# Substitutions in a nanobody against a CopG family transcriptional regulator

The target is a CopG family transcriptional regulator from Actinomycetes.

Target sequence: MVEQKKPGHRDRGRRRQLMSRVPDDQYAVYEAEAHKLGIPIGSYATMELAKLHKLPIPQYILDELKRAKERREAEAREAARDQIAGLDSLEGGRPLARSA

Starting nanobody, numbered sequentially along the chain: QVQLQESGGGLEQPGGSLRLSCATSGVGGFIFDLGWYRQAPGKQRELVATFLGSGGTIYADFVEGRFTISRDNAKNTVYLQMNGLRPEDTAVYYCHALIFDEDSQVALDYWGQGTQVTVSS

The two are predicted to dock like this:
Amino acid sequence: MVEQKKPGHRDRGRRRQLMSRVPDDQYAVYEAEAHKLGIPIGSYATMELAKLHKLPIPQYILDELKRAKERREAEAREAARDQIAGLDSLEGGRPLARSA
Amino acid sequence: QVQLQESGGGLEQPGGSLRLSCATSGVGGFIFDLGWYRQAPGKQRELVATFLGSGGTIYADFVEGRFTISRDNAKNTVYLQMNGLRPEDTAVYYCHALIFDEDSQVALDYWGQGTQVTVSS
């Protein structure tokens, strides 16, 4: 009897590479947003394009988001247990700074 | 099923304040966006302010620091504090959410019924 984890599991399915060069200051924004979500910048880009075009969001990205959320919640519980009084500020707002 | 219910609109004088509330219920997926749009007569619906799934916020340029979005997760409610109101802020304000839908596998938009904000000239 062999009940092992699923060898050869396809976590991401078939995918094609999309490559783009972006201005450094814009890349920094994308990188920061991906970091706050706790997912790779490539997953962030894929997710945002799927959202924009009303396409299915790949399941592996939903799984990444769930795992990242669980990690943040676990870290918050640990920090609260270790700290007596301090509370971290979450985040401030940023303006939608767009002009044509 | 997702439901969004706005309240807090009304008539105000220029320079006055209003606080809009949006109670959310029936959310069964990851929330990508949760916030506020507005639509004035004869104009297209436009973003006012929103929370992102990352926890960050975006404000439209016309807000100019006058409005603040906030949330109370225990009450499943998002708020828009509107200060320094101007006649051009007159519009129907809509609560909006962009939420992952397990059945269709896409992010879907959800809208409240809207609440009227009127600022006299």

All structures and effects on binding described here are computed predictions, not measurements.

## Q105R

The predicted effect of Q105R is an increase in binding. Gln105, in the nanobody's CDR3, forms a backbone-to-backbone hydrogen bond with target Ile57. Arginine keeps that bond, rests against target Pro56 and hydrogen-bonds to target Gln59, probably helped by its long reach and polar tip. Elsewhere, binder Phe32 meets target Leu65, and binder Glu102 forms a salt bridge with target Lys66. This mutant becomes the baseline, the design on which further substitutions are made.

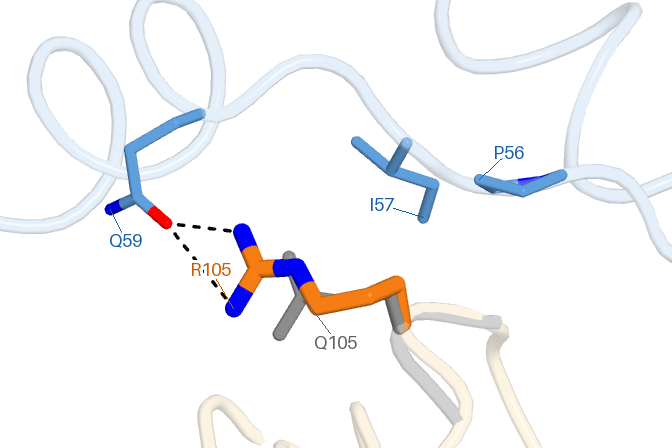
Q105R beside target Pro56, Ile57 and Gln59, with the old side chain in gray, the new one in orange and target residues in blue. Throughout, dashed lines are the polar contacts of just the one model drawn; only those that persist from model to model count as bonds in the text.

## R105L

The verdict on R105L is sharply reduced predicted binding. The mutant has no reliable pose, so its contacts cannot be read. Leucine cannot replace arginine's side-chain hydrogen bond to target Gln59, and since glutamine also gave a usable interface, this position may need a polar group. Arg105 stays.

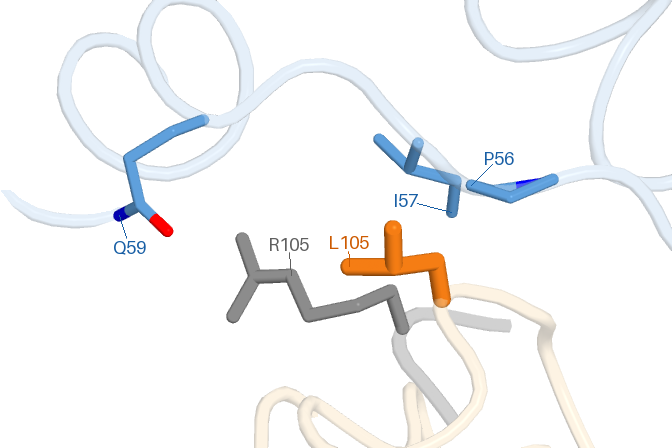
R105L laid onto the earlier design's pose, with target Pro56, Ile57 and Gln59.

## L98E

In the models, L98E appears to boost binding. Leu98, in CDR3, only grazes target Lys51 and Lys54, whereas glutamate forms a salt bridge with Lys51. The likely benefit is that a negative charge complements two lysines that leucine made little use of. Glu98 joins the baseline.

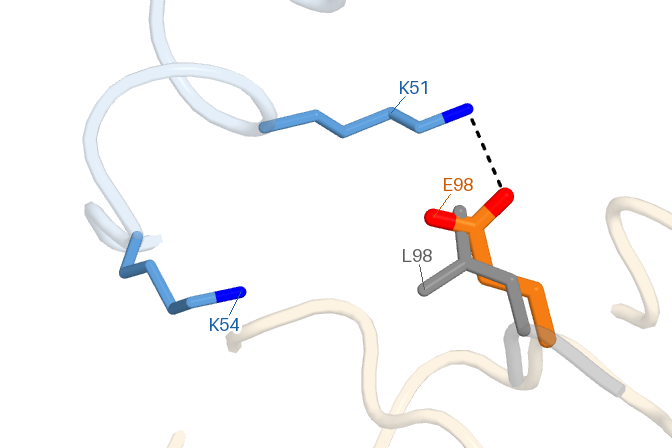
L98E with target Lys51 and Lys54.

## G53I + G56R + F100I

The G53I + G56R + F100I change seems to help predicted binding. In CDR2, Ile53 trades glycine's backbone hydrogen bond with target Arg72 for nonpolar contact with Leu37. Arg56 lies against target Glu33, where glycine had no lasting contact. In CDR3, Ile100 keeps phenylalanine's contact with target Leu62 but gives up Ile57.

Binder Phe30 now reaches target Lys66, Ser54 hydrogen-bonds to target Glu33, and Glu98 adds a salt bridge to target Lys54. The binder-to-target pairs Phe32–Leu65, Ser54–Arg72 and Glu102–Lys66 are lost. No single substitution can take the credit, and all three enter the baseline.

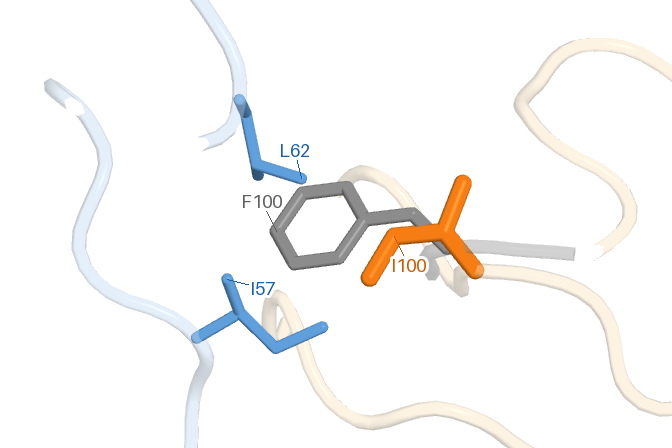
F100I with target Ile57 and Leu62.

## L108E

The bottom line on L108E is that predicted binding is essentially unaffected. Neither leucine nor glutamate at this CDR3 position makes a stable contact with the target, which probably explains the tolerance. The salt bridge from binder Glu98 to target Lys54 disappears without apparent cost, suggesting that it is dispensable. The baseline keeps Leu108.

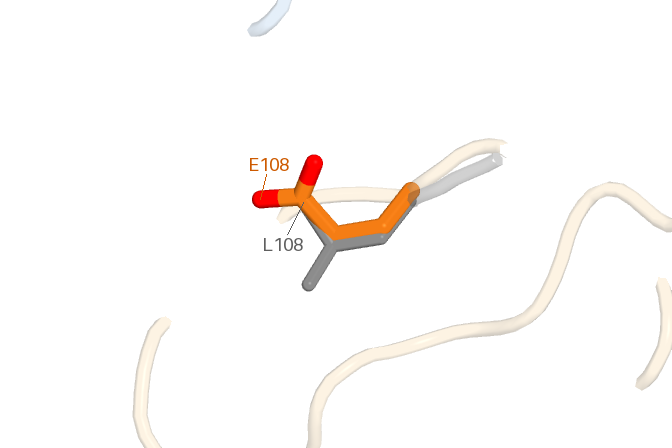
L108E, with no target residue near enough to be drawn.

## R56S

Computationally, the binder carrying R56S binds comparably to the baseline. Arginine's packing against target Glu33 gives way to serine's hydrogen bonds with Glu33 and Lys36. A small hydroxyl can serve both an acidic and a basic neighbor, so the exchange may be an even one. Evidently the arginine is not essential, though it remains in the baseline.

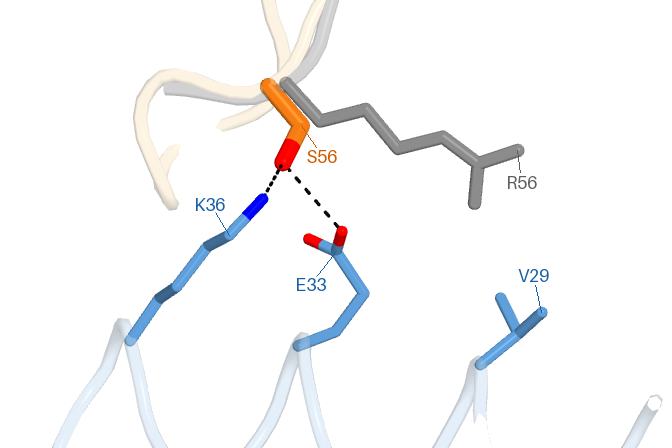
R56S with target Val29, Glu33 and Lys36.

## F32R

The predicted effect of F32R is a large decrease in binding. Phe32, in CDR1, sits against target Met47, Ile57 and Lys51. Arginine keeps Met47 and gains a salt bridge to target Glu48, but loses Ile57 and brings its positive charge close to Lys51. Binder Glu98 and Ala107 also lose their bonds to target Lys54. The new salt bridge apparently cannot pay for charge repulsion and the missing aromatic ring. Phe32 is retained.

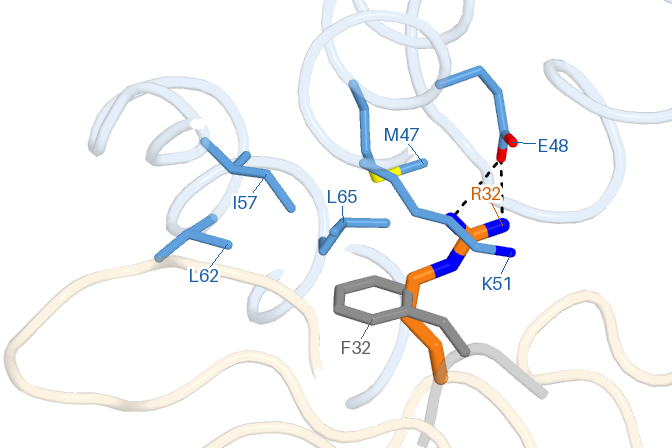
F32R with target Met47, Glu48, Lys51, Ile57, Leu62 and Leu65.

## F30Y + L52G + I100R

The verdict on F30Y + L52G + I100R is greatly reduced predicted binding, with no dependable pose. In the baseline, Phe30 of CDR1 lies on target Leu65 and Lys66, Leu52 of CDR2 brushes Glu33, and Ile100 contacts Leu62. A hydroxyl or a charge may be unwelcome beside the target's leucines, and glycine may loosen CDR2, but these possibilities cannot be separated. None of the three is kept.

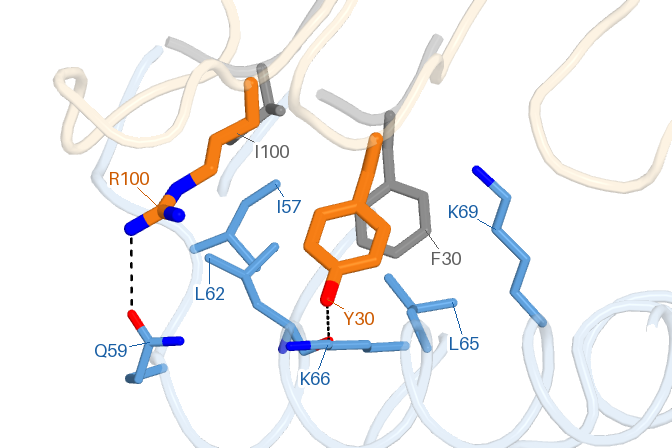
F30Y and I100R with target Ile57, Gln59, Leu62, Leu65, Lys66 and Lys69.

## A107M

In the models, A107M appears to compromise binding severely. Ala107, in CDR3, hydrogen-bonds through its backbone to target Lys54. Methionine loses this bond and instead presses against target Lys51 and Ile57. Other contacts appear, including a salt bridge from binder Asp33 to target Lys51, yet they do not compensate. A plausible reading is that the larger side chain pushes the backbone away from its partner. Ala107 stays.

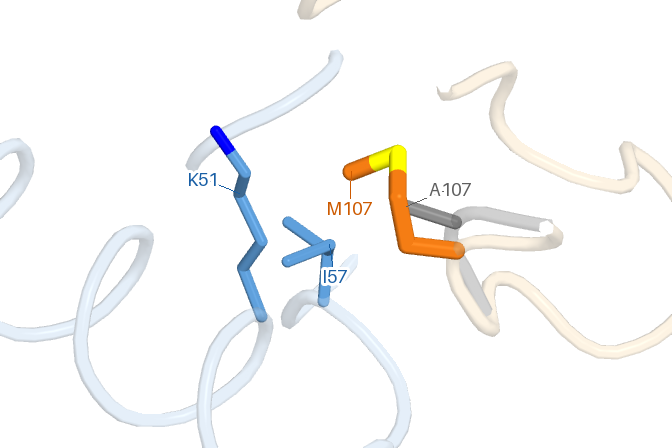
A107M with target Lys51 and Ile57.

## R56K

The R56K change seems to do next to nothing to predicted binding. Lysine lies against target Glu33 just as arginine does, with the same charge and a similar flexible chain. Together with the serine mutant, this suggests that binder position 56 accepts quite different polar residues. The baseline is unchanged.

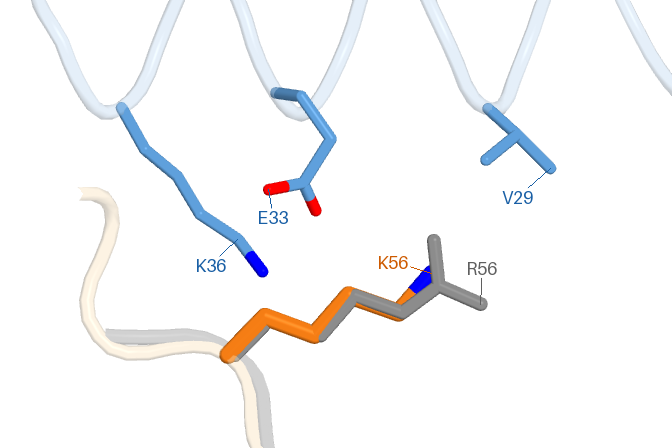
R56K with target Val29, Glu33 and Lys36.

## F32W + I100S + A107L

The bottom line on F32W + I100S + A107L is far poorer predicted binding, and no trustworthy pose emerges. Tryptophan enlarges the ring that meets target Met47, Lys51 and Ile57, while serine removes the nonpolar bulk facing Leu62. Leucine adds volume where alanine's backbone bonds to target Lys54. The A107M result makes that leucine a suspect, but any of the three could contribute. The mutant is set aside.

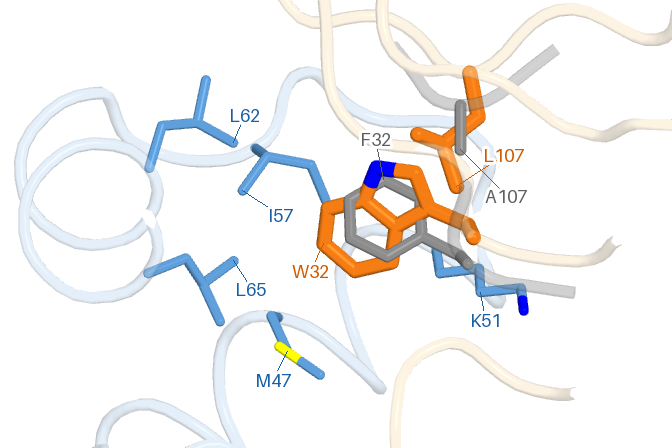
F32W and A107L with target Met47, Lys51, Ile57, Leu62 and Leu65.

## I53Y + V106W + D109Q

Computationally, the binder carrying I53Y + V106W + D109Q compares very unfavorably with the baseline. Tyr53 keeps isoleucine's contact with target Leu37 and adds a hydrogen bond to Arg72. In CDR3, Trp106 touches target Leu55 as well as valine's partners, Lys54 and Pro56. Uncharged Gln109, however, loses aspartate's salt bridge to target Lys54 and finds no steady replacement.

Binder Glu98 also lets go of that lysine, and binder Phe32 shifts from target Ile57 to Leu65. Lost charge pairing and added bulk are both possible causes. The baseline stands.

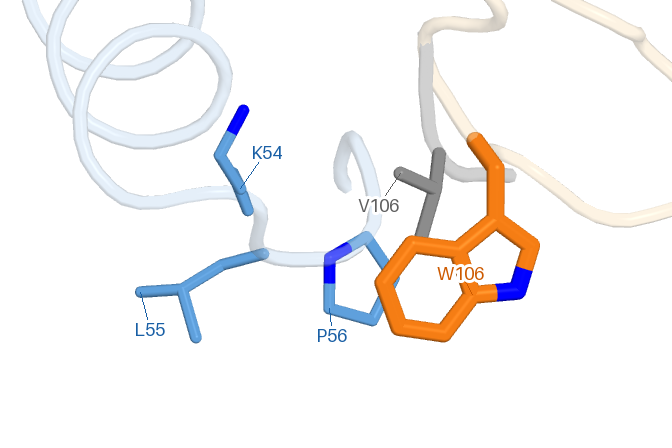
V106W with target Lys54, Leu55 and Pro56.

## S54D

The predicted effect of S54D is a decrease in binding. Binder Ser54, in CDR2, hydrogen-bonds to target Glu33 and nestles against Lys36 and Leu37. Aspartate keeps the packing but loses the bond, as expected when a hydroxyl donor becomes a carboxylate near another acid. Its neighbors shift too, with binder Ile53 leaving target Leu37 and binder Arg56 leaving Glu33. Ser54 is retained.

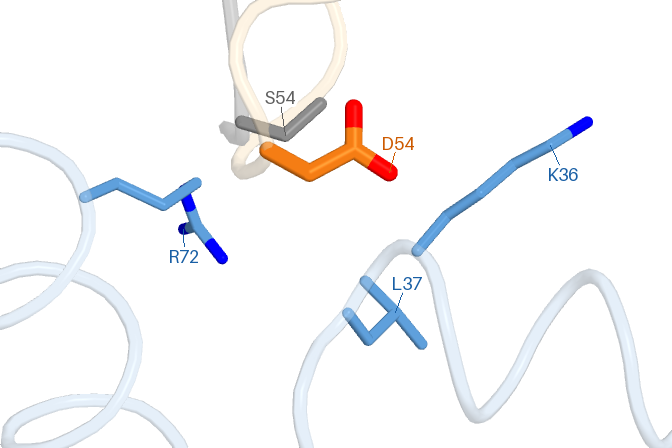
S54D with target Lys36, Leu37 and Arg72, the old binder laid onto the new pose.

## L52H + R56I + V106W

The verdict on L52H + R56I + V106W is much weaker predicted binding. Binder position 52 remains marginal, skimming target Leu37 instead of Glu33. Ile56 loses arginine's contact with Glu33, while Trp106 touches the same target residues as valine, Lys54 and Pro56. Binder Ala107 and Glu98 both lose their bonds to that lysine.

Both mutants containing V106W fare badly, which casts suspicion on the bulky ring, although neither isolates it. These substitutions are dropped.

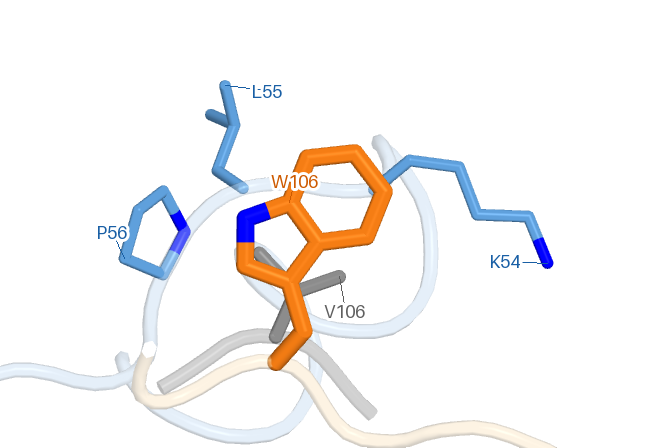
V106W with target Lys54, Leu55 and Pro56.

## V106L

In the models, V106L appears to compromise binding heavily. Valine fits against target Lys54 and Pro56, whereas leucine moves over to Leu55 and Pro56. The backbone hydrogen bond from binder Ala107 to target Lys54 disappears, along with Glu98's salt bridge to it. One extra carbon and a different branch point seem enough to unsettle this stretch of CDR3, in keeping with the tryptophan mutants. Val106 stays.

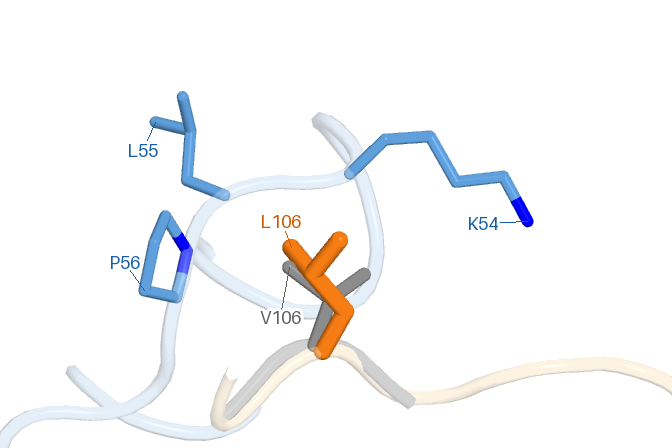
V106L with target Lys54, Leu55 and Pro56.

## S54E + S104L + A107L

The S54E + S104L + A107L change seems to hurt predicted binding badly. Binder Glu54 keeps target Lys36 and reaches Arg72, but loses Leu37 and serine's hydrogen bond to Glu33. In CDR3, Leu104 only grazes target Pro56, as serine does. Leu107 behaves like the earlier methionine, exchanging the backbone bond to target Lys54 for contact with Lys51 and Ile57.

Binder Phe32 loses those same two residues, suggesting that Leu107 crowds it out. Binder Arg56 gains a salt bridge to target Glu33 but also nears the like-charged Lys36. The changes at 54 and 107 both echo unfavorable single mutants, though their shares are unknown. The baseline is kept.

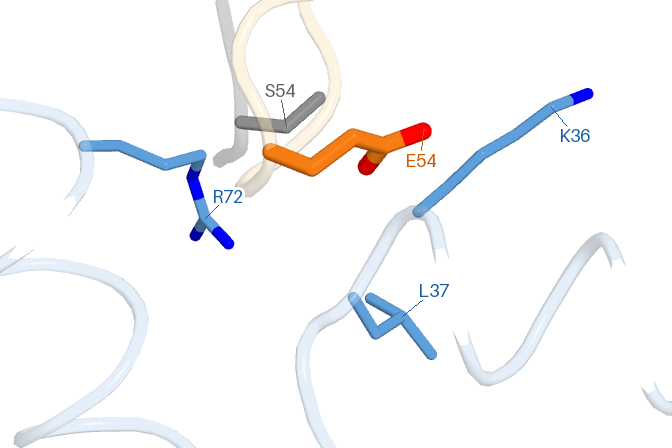
S54E with target Lys36, Leu37 and Arg72, the old binder laid onto the new pose.

## F30S

The bottom line on F30S is poorer predicted binding. Phenylalanine covers target Leu65 and Lys66, while serine makes no persistent contact, probably because it is too short and polar for this helical surface. Binder Phe32 also loses target Met47, and a new salt bridge between binder Asp33 and target Lys51 does not make up the difference. Phe30 is retained.

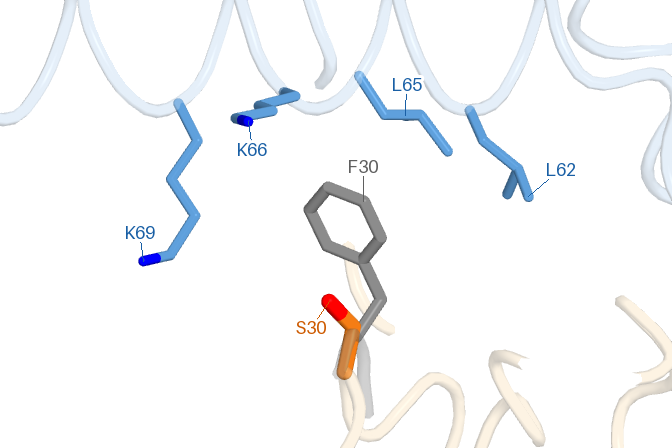
F30S with target Leu62, Leu65, Lys66 and Lys69.

## The final design

The best design carries G53I + G56R + L98E + F100I + Q105R. It is predicted to bind far better than the starting nanobody, and its interface is modelled with confidence.

Final sequence: QVQLQESGGGLEQPGGSLRLSCATSGVGGFIFDLGWYRQAPGKQRELVATFLISGRTIYADFVEGRFTISRDNAKNTVYLQMNGLRPEDTAVYYCHAEIIDEDSRVALDYWGQGTQVTVSS

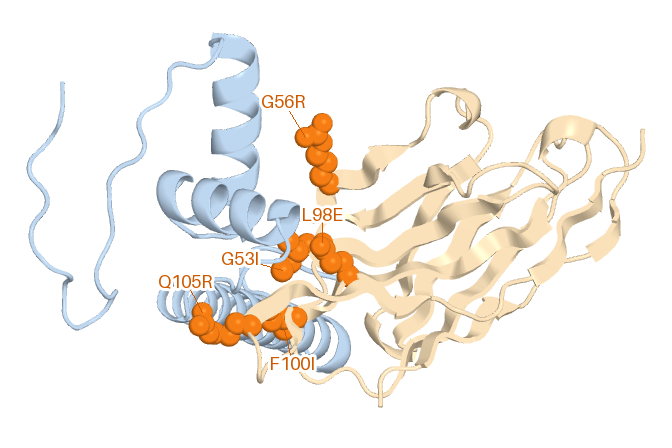
The whole final complex, with the target in pale blue, the binder in pale orange and the side chains that differ from the start as orange spheres.

## What this target wants from a binder

The predictions favor a CDR3 that fits closely along the target loop from Lys54 to Pro58. Backbone hydrogen bonds run from binder position 105 to target Ile57 and from 107 to target Lys54. Arginine is the best residue tried at 105, while compact Val106 and Ala107 appear to preserve the fit. Acidic side chains at binder positions 98 and 109 complement target Lys51 and Lys54, although only the one at 98 is tested alone.

Nonpolar side chains cover the neighboring helices. Binder Phe30 lies on target Leu65 and Lys66, and Phe32 on Met47, Lys51 and the loop's Ile57. Ile53 meets target Leu37 and Ile100 meets Leu62, though their individual contributions are unresolved. Near target Glu33, the models favor a small hydrogen-bond donor, serine, at binder position 54. There is more freedom at 56, which accepts arginine, lysine or serine, and at 108, which accepts leucine or glutamate.

The predictions argue against extra bulk at binder positions 106 and 107, leucine at 105, an acid at 54, a positive charge at 32 and a small polar residue at 30. Several such mutants gain new contacts and still lose predicted binding, so an added contact is best judged by what it displaces.